Reshaping a nanobody against a bacterial nucleotidyltransferase

The surface this nanobody covers is largely hydrophobic, formed where a short helix lies beside strands of a beta sheet. It belongs to a nucleotidyltransferase from Pseudomonadota, and the binder is a single antibody domain of 120 residues.

Target sequence: MALRVPQDKLKKLCRRYHIRKLAVFGSAARGELGPRSDVDLMVEFEPNRAPSLWDAPAVDKAFSALFGNRPVDLVPPEVMRNPYRRRTIARDLKVLYEAK

Starting binder sequence: EVQLVESGGGLVQPGGSLRLSCAASGFPFTRLVMAWFRQAPGKEREFVAESRSEDDINYGASVVGRFTMSRDDSKNTVYLQMNSLRAEDTAVYYCAAARILTGLRVDIYWGQGTLVTVSS

A model of the two together, with the target as the first chain:
């Protein structure tokens, strides 16, 4: 990951939004971030605890702030249903947080 | 760009009724999720109701049974019928619209708000 992420802040944010698993993929996972590159994040929420539609921009903004105000692309694990996307994403996927 | 215009706010006695309207423009209305929120002085903005379609309407717990949201796609308008009003319903009421782009990316638009005061 090109930017260092404070583990305490990461944990607090994931607990606040009931995130079960958070992973980075794409250029950030490969250490190939450009100065203004988006950070690709796969986010899995605990069952029935995903944020409401109306909370989605706040979640986006909170994770952007965690990654140095970079734009973030938050995607659900359902993107892995596409076999082409699955192969590309799985290659780079790096878990940042997993709830116990 | 989505624009939202609320109307219908005012002063009403406890136990009374009031109907709010919100007209939307600037985007195909049937592709918007519409909602009402409210914010009382010194409190955080509170969800009141949302409409994903004319037949898909959900309410916040504090207003269930007293408020009815409706949606008229032919007029690009949503309504909030507020019955059995209480002092704690006093707030600025905001119309909101959500345009879902992809996955977790949502653009949200807010009206300027309309004041509802419930007082003797």

All structures and binding effects here are inferred by computation rather than observed. Residues are numbered sequentially along each chain, without an antibody numbering scheme.

At the start, target W54 is surrounded by binder V33, A35, F37, A96, A98 and I108, and forms a hydrogen bond with binder E50. The binder's third hypervariable loop, CDR3, lays I100, V106 and I108 against the helix and extends L104 to target F45 and L74 on the strands. Each variant is made from the running best, initially this design, and compared with it.

The first variant, R52Y+D107Y, is predicted to lower affinity greatly. Binder R52 only grazes target L53 beforehand, and binder D107 has no stable contact. With tyrosines at both positions, the binder cannot be placed reliably on the target, so contacts cannot explain the loss. Replacing charged residues with bulky rings may disturb the binder's own loops.

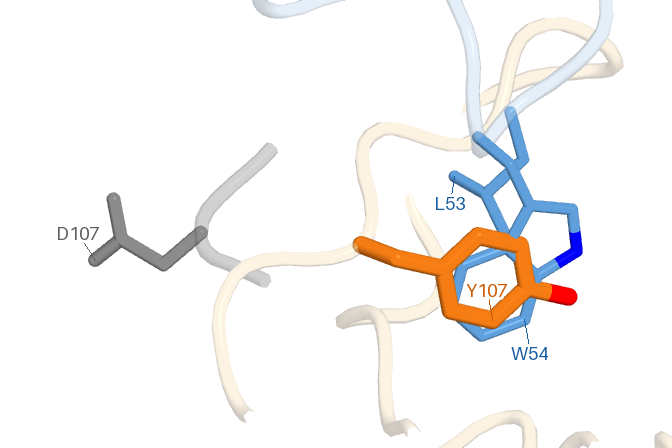
D107Y is shown with the variant laid onto the earlier design's pose, the old side chain gray, the new one orange, and target L53 and W54 blue. These views use one predicted model apiece and draw its polar contacts as dashes; the text follows the consensus of the predictions, so the two can differ.

Under V33R+A97K, predicted binding is worse. Binder R33 lies against target L53 and W54 as the valine does, and position 97 remains at the fringe of W54, but binder I100 loses its contact with L53. Long, charged side chains may be unwelcome around this nonpolar patch, though neither change is tested alone.

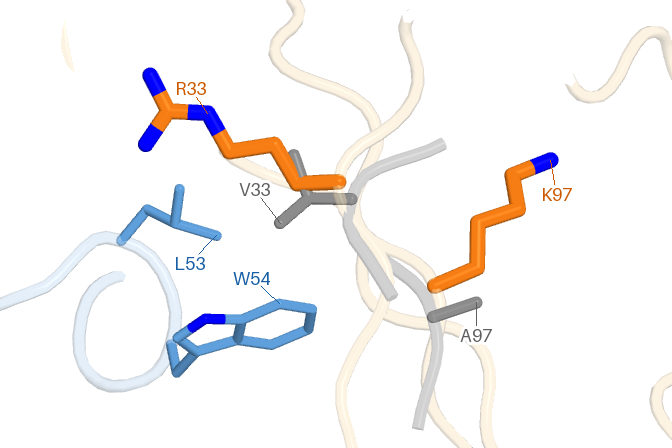
V33R+A97K is shown beside target L53 and W54.

The I100P+L104F form of the binder is expected to grip the target about as tightly as the running best. Proline at 100 gives up the contact with target L53. Phenylalanine at 104 keeps target F45 and L74, reaches V75 and P76, and forms a backbone hydrogen bond with L74. A gain on the strands may offset a loss on the helix, and the starting design stays in place.

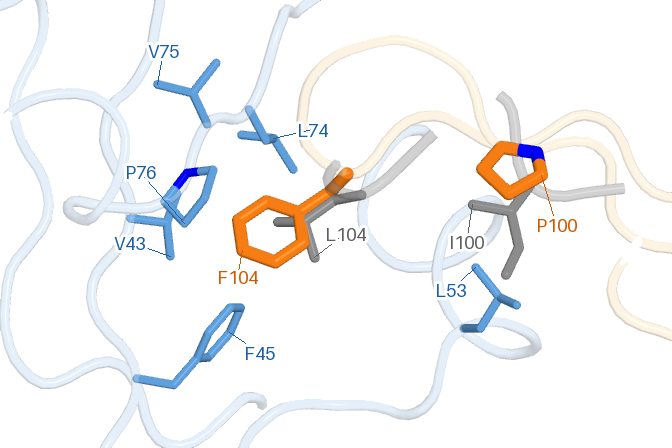
I100P+L104F is shown with target F45, L53, L74, V75 and P76.

Modelled binding after R52H+T102H is better than that of the running best. Binder position 52 loses its faint touch on target L53, while position 102, previously without a stable partner, now rests against target V75. The histidine ring plausibly reaches a surface that threonine is too short to cover, although removing the arginine may also matter. Both changes are carried forward.

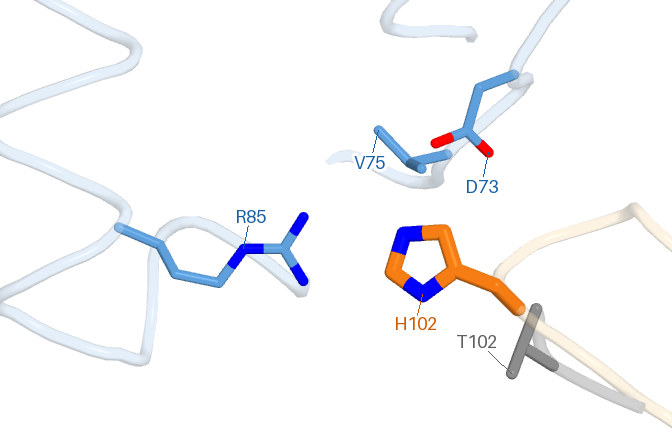
T102H is shown with target D73, V75 and R85.

As for L104W, the variant is predicted to bind much like the running best. Binder L104 at this stage touches target F45, A56 and L74, and its backbone forms a hydrogen bond with that of L74. Tryptophan keeps the nonpolar contacts and adds target P51 and V59, but the hydrogen bond disappears. The wider coverage may merely repay that loss, and leucine is retained.

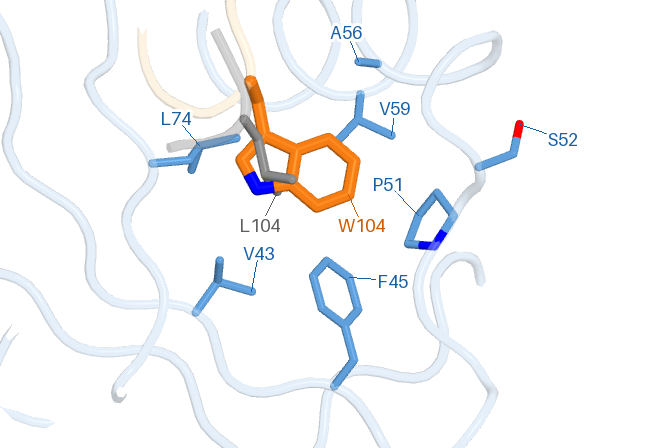
L104W is shown with target F45, P51, A56, V59 and L74.

The change G103F raises the predicted affinity. Binder G103 hardly meets target L74, whereas phenylalanine spreads across V43, L74, V75 and P76. Binder R105 also gains a salt bridge to target D60, while binder A98 leaves target L53 and binder L104 loses its backbone hydrogen bond. Burying the hydrophobic strand surface under a ring, helped by the new charge pair, probably outweighs those losses. F103 joins H52 and H102 in the running best.

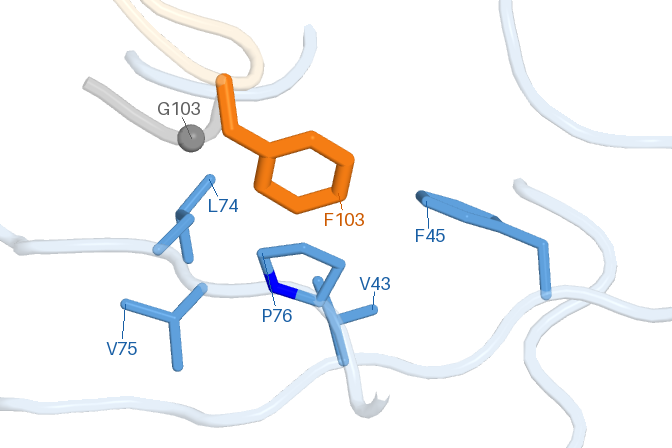
G103F is shown with target V43, F45, L74, V75 and P76.

Under A98V+F103I, computed binding is far worse. Binder position 98 touches target W54 with either side chain, but isoleucine at 103 retains only P76 of the patch that phenylalanine covers. Binder L104 also loses target A56, and binder R105 loses both its salt bridge and a hydrogen bond to the backbone of target V72. The damage appears to centre on 103, though this pair cannot separate the two changes.

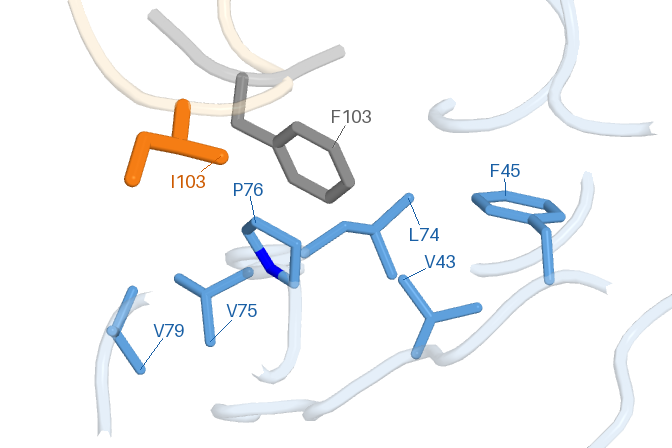
F103I is shown with target V43, F45, L74, V75, P76 and V79.

The V106D form is expected to hold the target far less tightly. Binder V106 sits against target L53 and A56 on the helix, and with aspartate there no dependable bound arrangement emerges. A likely reason is that a carboxylate in this spot would have to shed water without finding a polar partner.

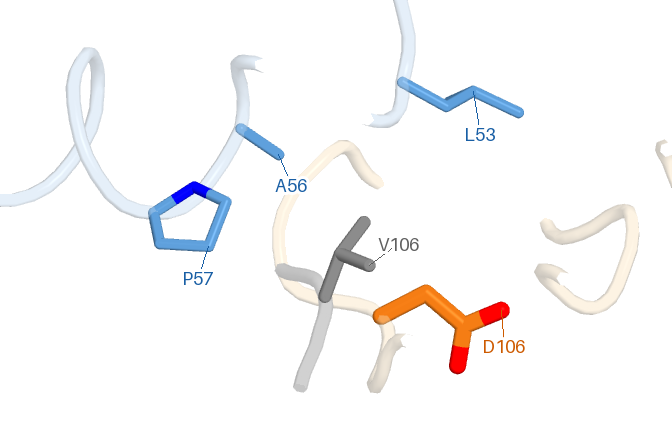
V106D is shown with target L53, A56 and P57.

Predicted binding after V106G falls far below that of the running best. Glycine loses the valine's hold on target L53 and A56, and new contacts from binder A98 and I100 to L53 do not compensate. Since no charge is introduced this time, the valine itself seems to matter, by filling space against the helix and perhaps by restraining the loop.

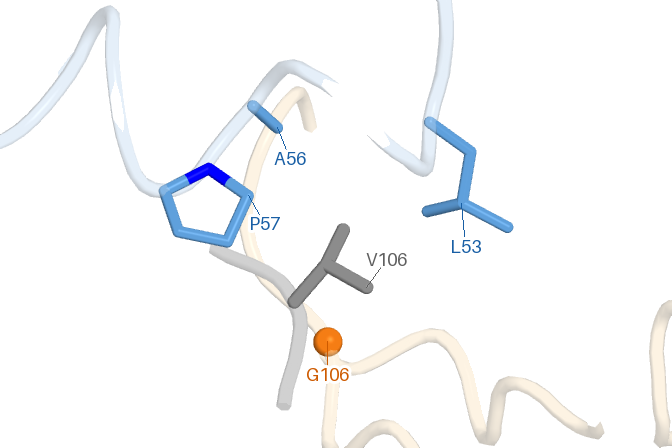
V106G is shown with target L53, A56 and P57.

With L104G, the binder is modelled as binding far more loosely. The leucine's contacts with target F45, A56 and L74 dwindle to a brush with A56. Although binder V33 gains contact with target W54, binder F103 slips off target L74 and P76, and the R105 salt bridge breaks. Leucine thus appears both to cover the target and to position its neighbours.

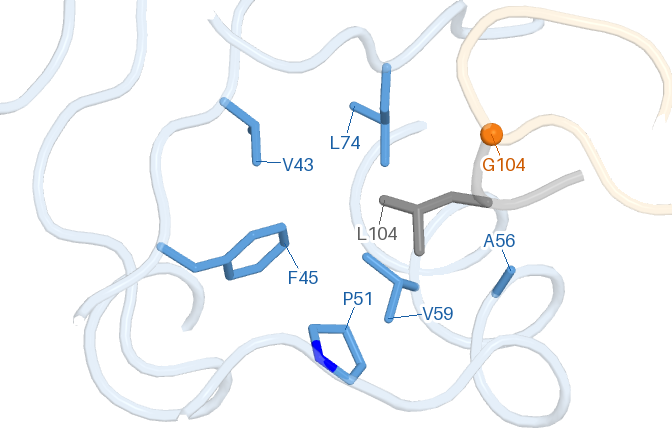
L104G is shown with target F45, P51, A56, V59 and L74.

The pair V106I+I108V lowers the computed affinity. Binder position 106 still meets target L53 and A56, position 108 still meets W54 and P57, and binder V33 gains W54. The contacts do not account for the decline. Adding a carbon at one site and removing one at the other may spoil the fit while leaving the partners the same.

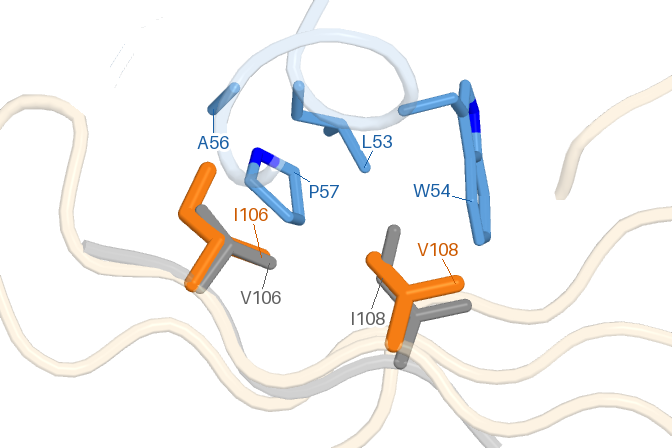
V106I+I108V is shown with target L53, W54, A56 and P57.

Under E50Y+F103M, binding is predicted to be far worse. Tyrosine at binder position 50 replaces the hydrogen bond to target W54 with a glancing contact, and methionine at 103 keeps only target P76. Binder L104 loses target A56, while binder A98 and I100 pick up L53. Either the missing hydrogen bond or the uncovered strand surface could be costly, and both may contribute.

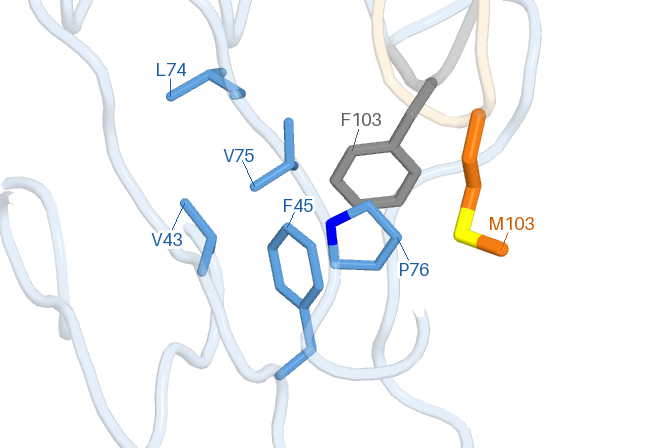
F103M is shown with target V43, F45, L74, V75 and P76.

The L104I+V106Y form has a far weaker predicted grip. Isoleucine at 104 keeps target L74 but trades F45 and A56 for P76, while tyrosine at 106 keeps the valine's partners. Binder F103 exchanges target L74 for V79, and binder R105 loses its bond to the V72 backbone. Branching nearer the backbone at 104, extra bulk at 106, or both may push the loop out of position.

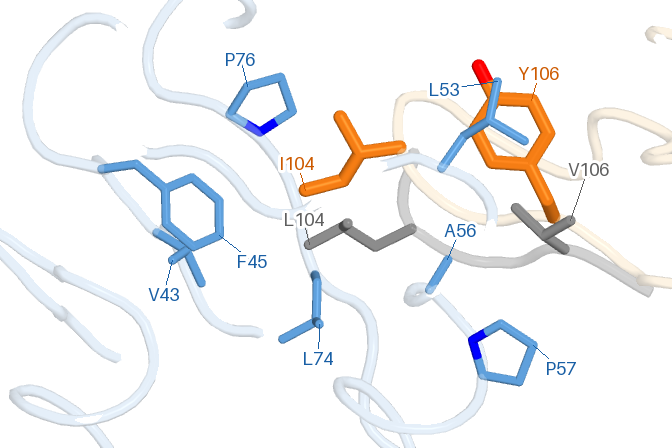
L104I+V106Y is shown with target F45, L53, A56, L74 and P76.

Computed binding after I108Y is far worse than that of the running best. Tyrosine preserves the isoleucine's contacts with target W54 and P57, and it also touches L53 and forms a hydrogen bond to its backbone. Binder F103 gains target F45, but binder V106 loses A56. The large ring may wedge that valine away from the helix, a reminder that added contacts need not mean a better fit.

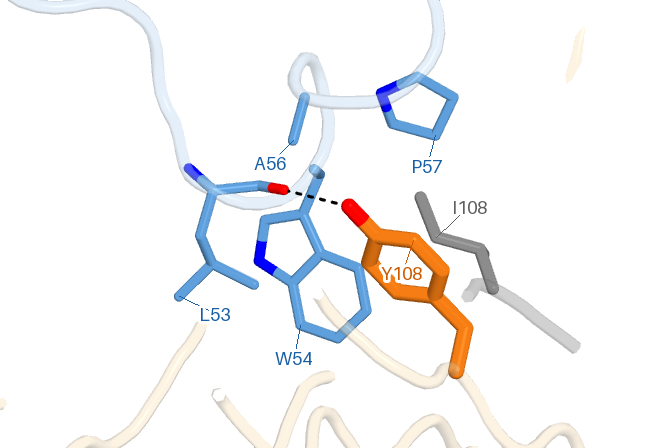
I108Y is shown with target L53, W54, A56 and P57.

As for I108P, the variant is expected to bind more loosely. Proline still touches target P57 but no longer reaches W54. It probably leaves part of the tryptophan uncovered, and its ring may also constrain the binder's backbone unfavorably.

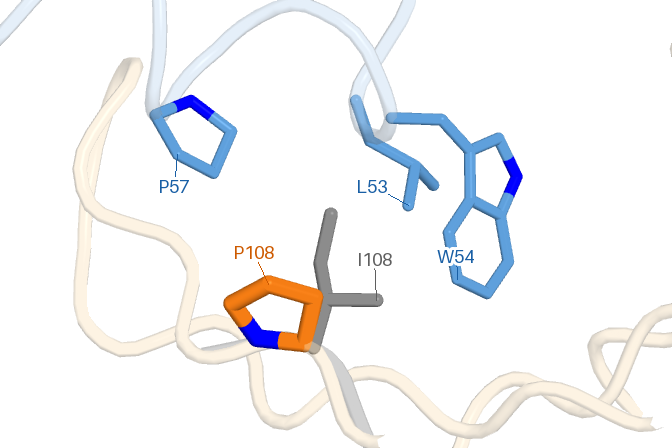
I108P is shown with target L53, W54 and P57.

The pair R105Y+V106Y sharply lowers the predicted affinity. Tyrosine at 105 lies against target D60 and L74 and forms hydrogen bonds to D60 and the backbones of V72 and L74, but being neutral it cannot keep the arginine's salt bridge. Tyrosine at 106 still touches target L53 and A56. The lost charge pair is a plausible cause, as is crowding at 106, and the two cannot be told apart here.

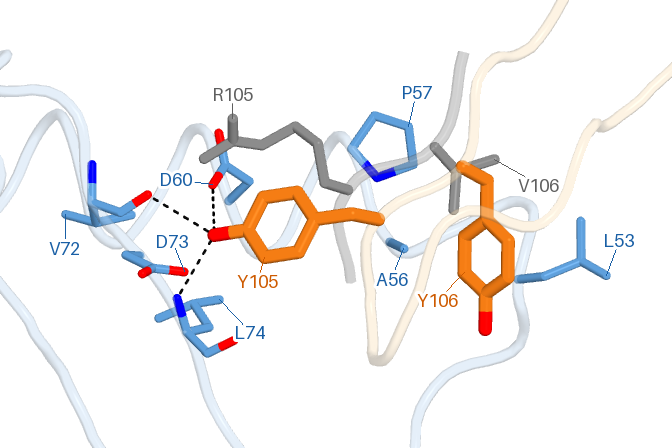
R105Y+V106Y is shown with target L53, A56, D60, V72 and L74.

Under F103I alone, modelled binding is far worse. Isoleucine again touches only target P76, leaving V43, L74 and V75. This change is therefore enough to cause a large predicted loss without the A98V that accompanied it earlier. Hydrophobicity alone seems insufficient at 103, where the reach and flat face of phenylalanine suit the broad patch.

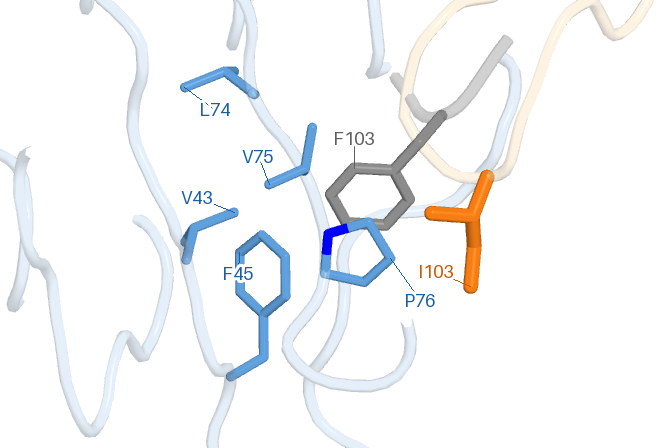
F103I is shown with target V43, F45, L74, V75 and P76.

The L104W form, now made with F103 beside it, is predicted to grip the target less tightly. Tryptophan keeps target F45, A56 and L74 and adds P76, but binder F103 shifts from target L74 to V79 and the R105 salt bridge is lost. The same change is roughly neutral next to G103, which suggests that two large rings compete for this surface. The effect of a change can depend on what already sits beside it.

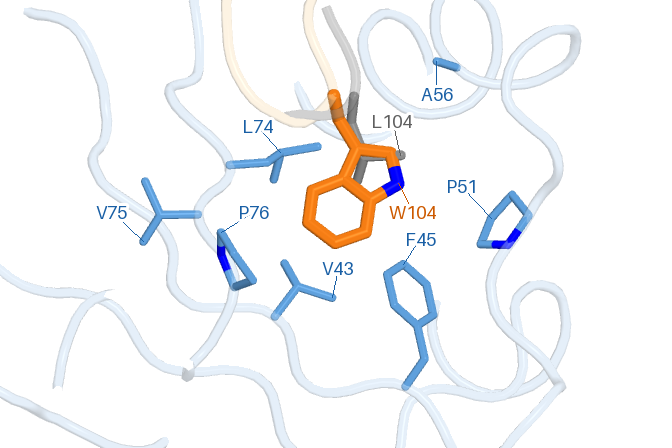
L104W is shown with target F45, A56, L74, V75 and P76.

The best design overall is R52H+T102H+G103F. It is predicted to bind far better than the starting design, with moderate confidence in its modelled interface.

Final binder sequence: EVQLVESGGGLVQPGGSLRLSCAASGFPFTRLVMAWFRQAPGKEREFVAESHSEDDINYGASVVGRFTMSRDDSKNTVYLQMNSLRAEDTAVYYCAAARILHFLRVDIYWGQGTLVTVSS

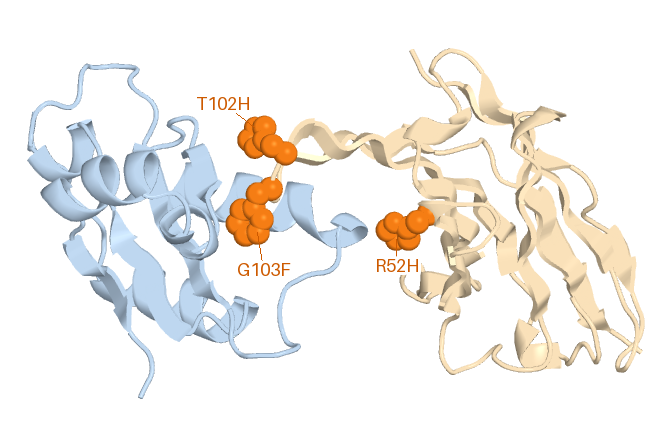
The whole final complex is shown with the target pale blue, the binder pale orange, and the side chains that differ from the start as orange spheres.

The predictions favor a binder that covers both the helix and the neighbouring strands with closely fitted nonpolar side chains. On the helix, target W54 is enclosed by binder A35, F37, A96, A98 and I108, with a hydrogen bond from E50, while binder V33 meets target L53 and V106 meets L53 and A56. On the strands, the preference is for phenylalanine at 103, lying over target V43, L74, V75 and P76, and leucine at 104, spanning F45, L74 and the helix residue A56. Arginine at 105 supplies a positive charge for target D60 and a hydrogen bond to the V72 backbone. Histidines at 52 and 102 are favored as a pair, although neither is among the final design's steady contacts.

The predictions disfavor glycine at binder position 104, glycine or aspartate at 106, isoleucine at 103, and tyrosine or proline at 108. Paired changes also suggest caution about adding positive charge near target W54 or replacing binder E50 and R105. Extra bulk is favored where target surface lies uncovered, as at 103, while the medium-sized aliphatic side chains already seated at 104, 106 and 108 are best kept.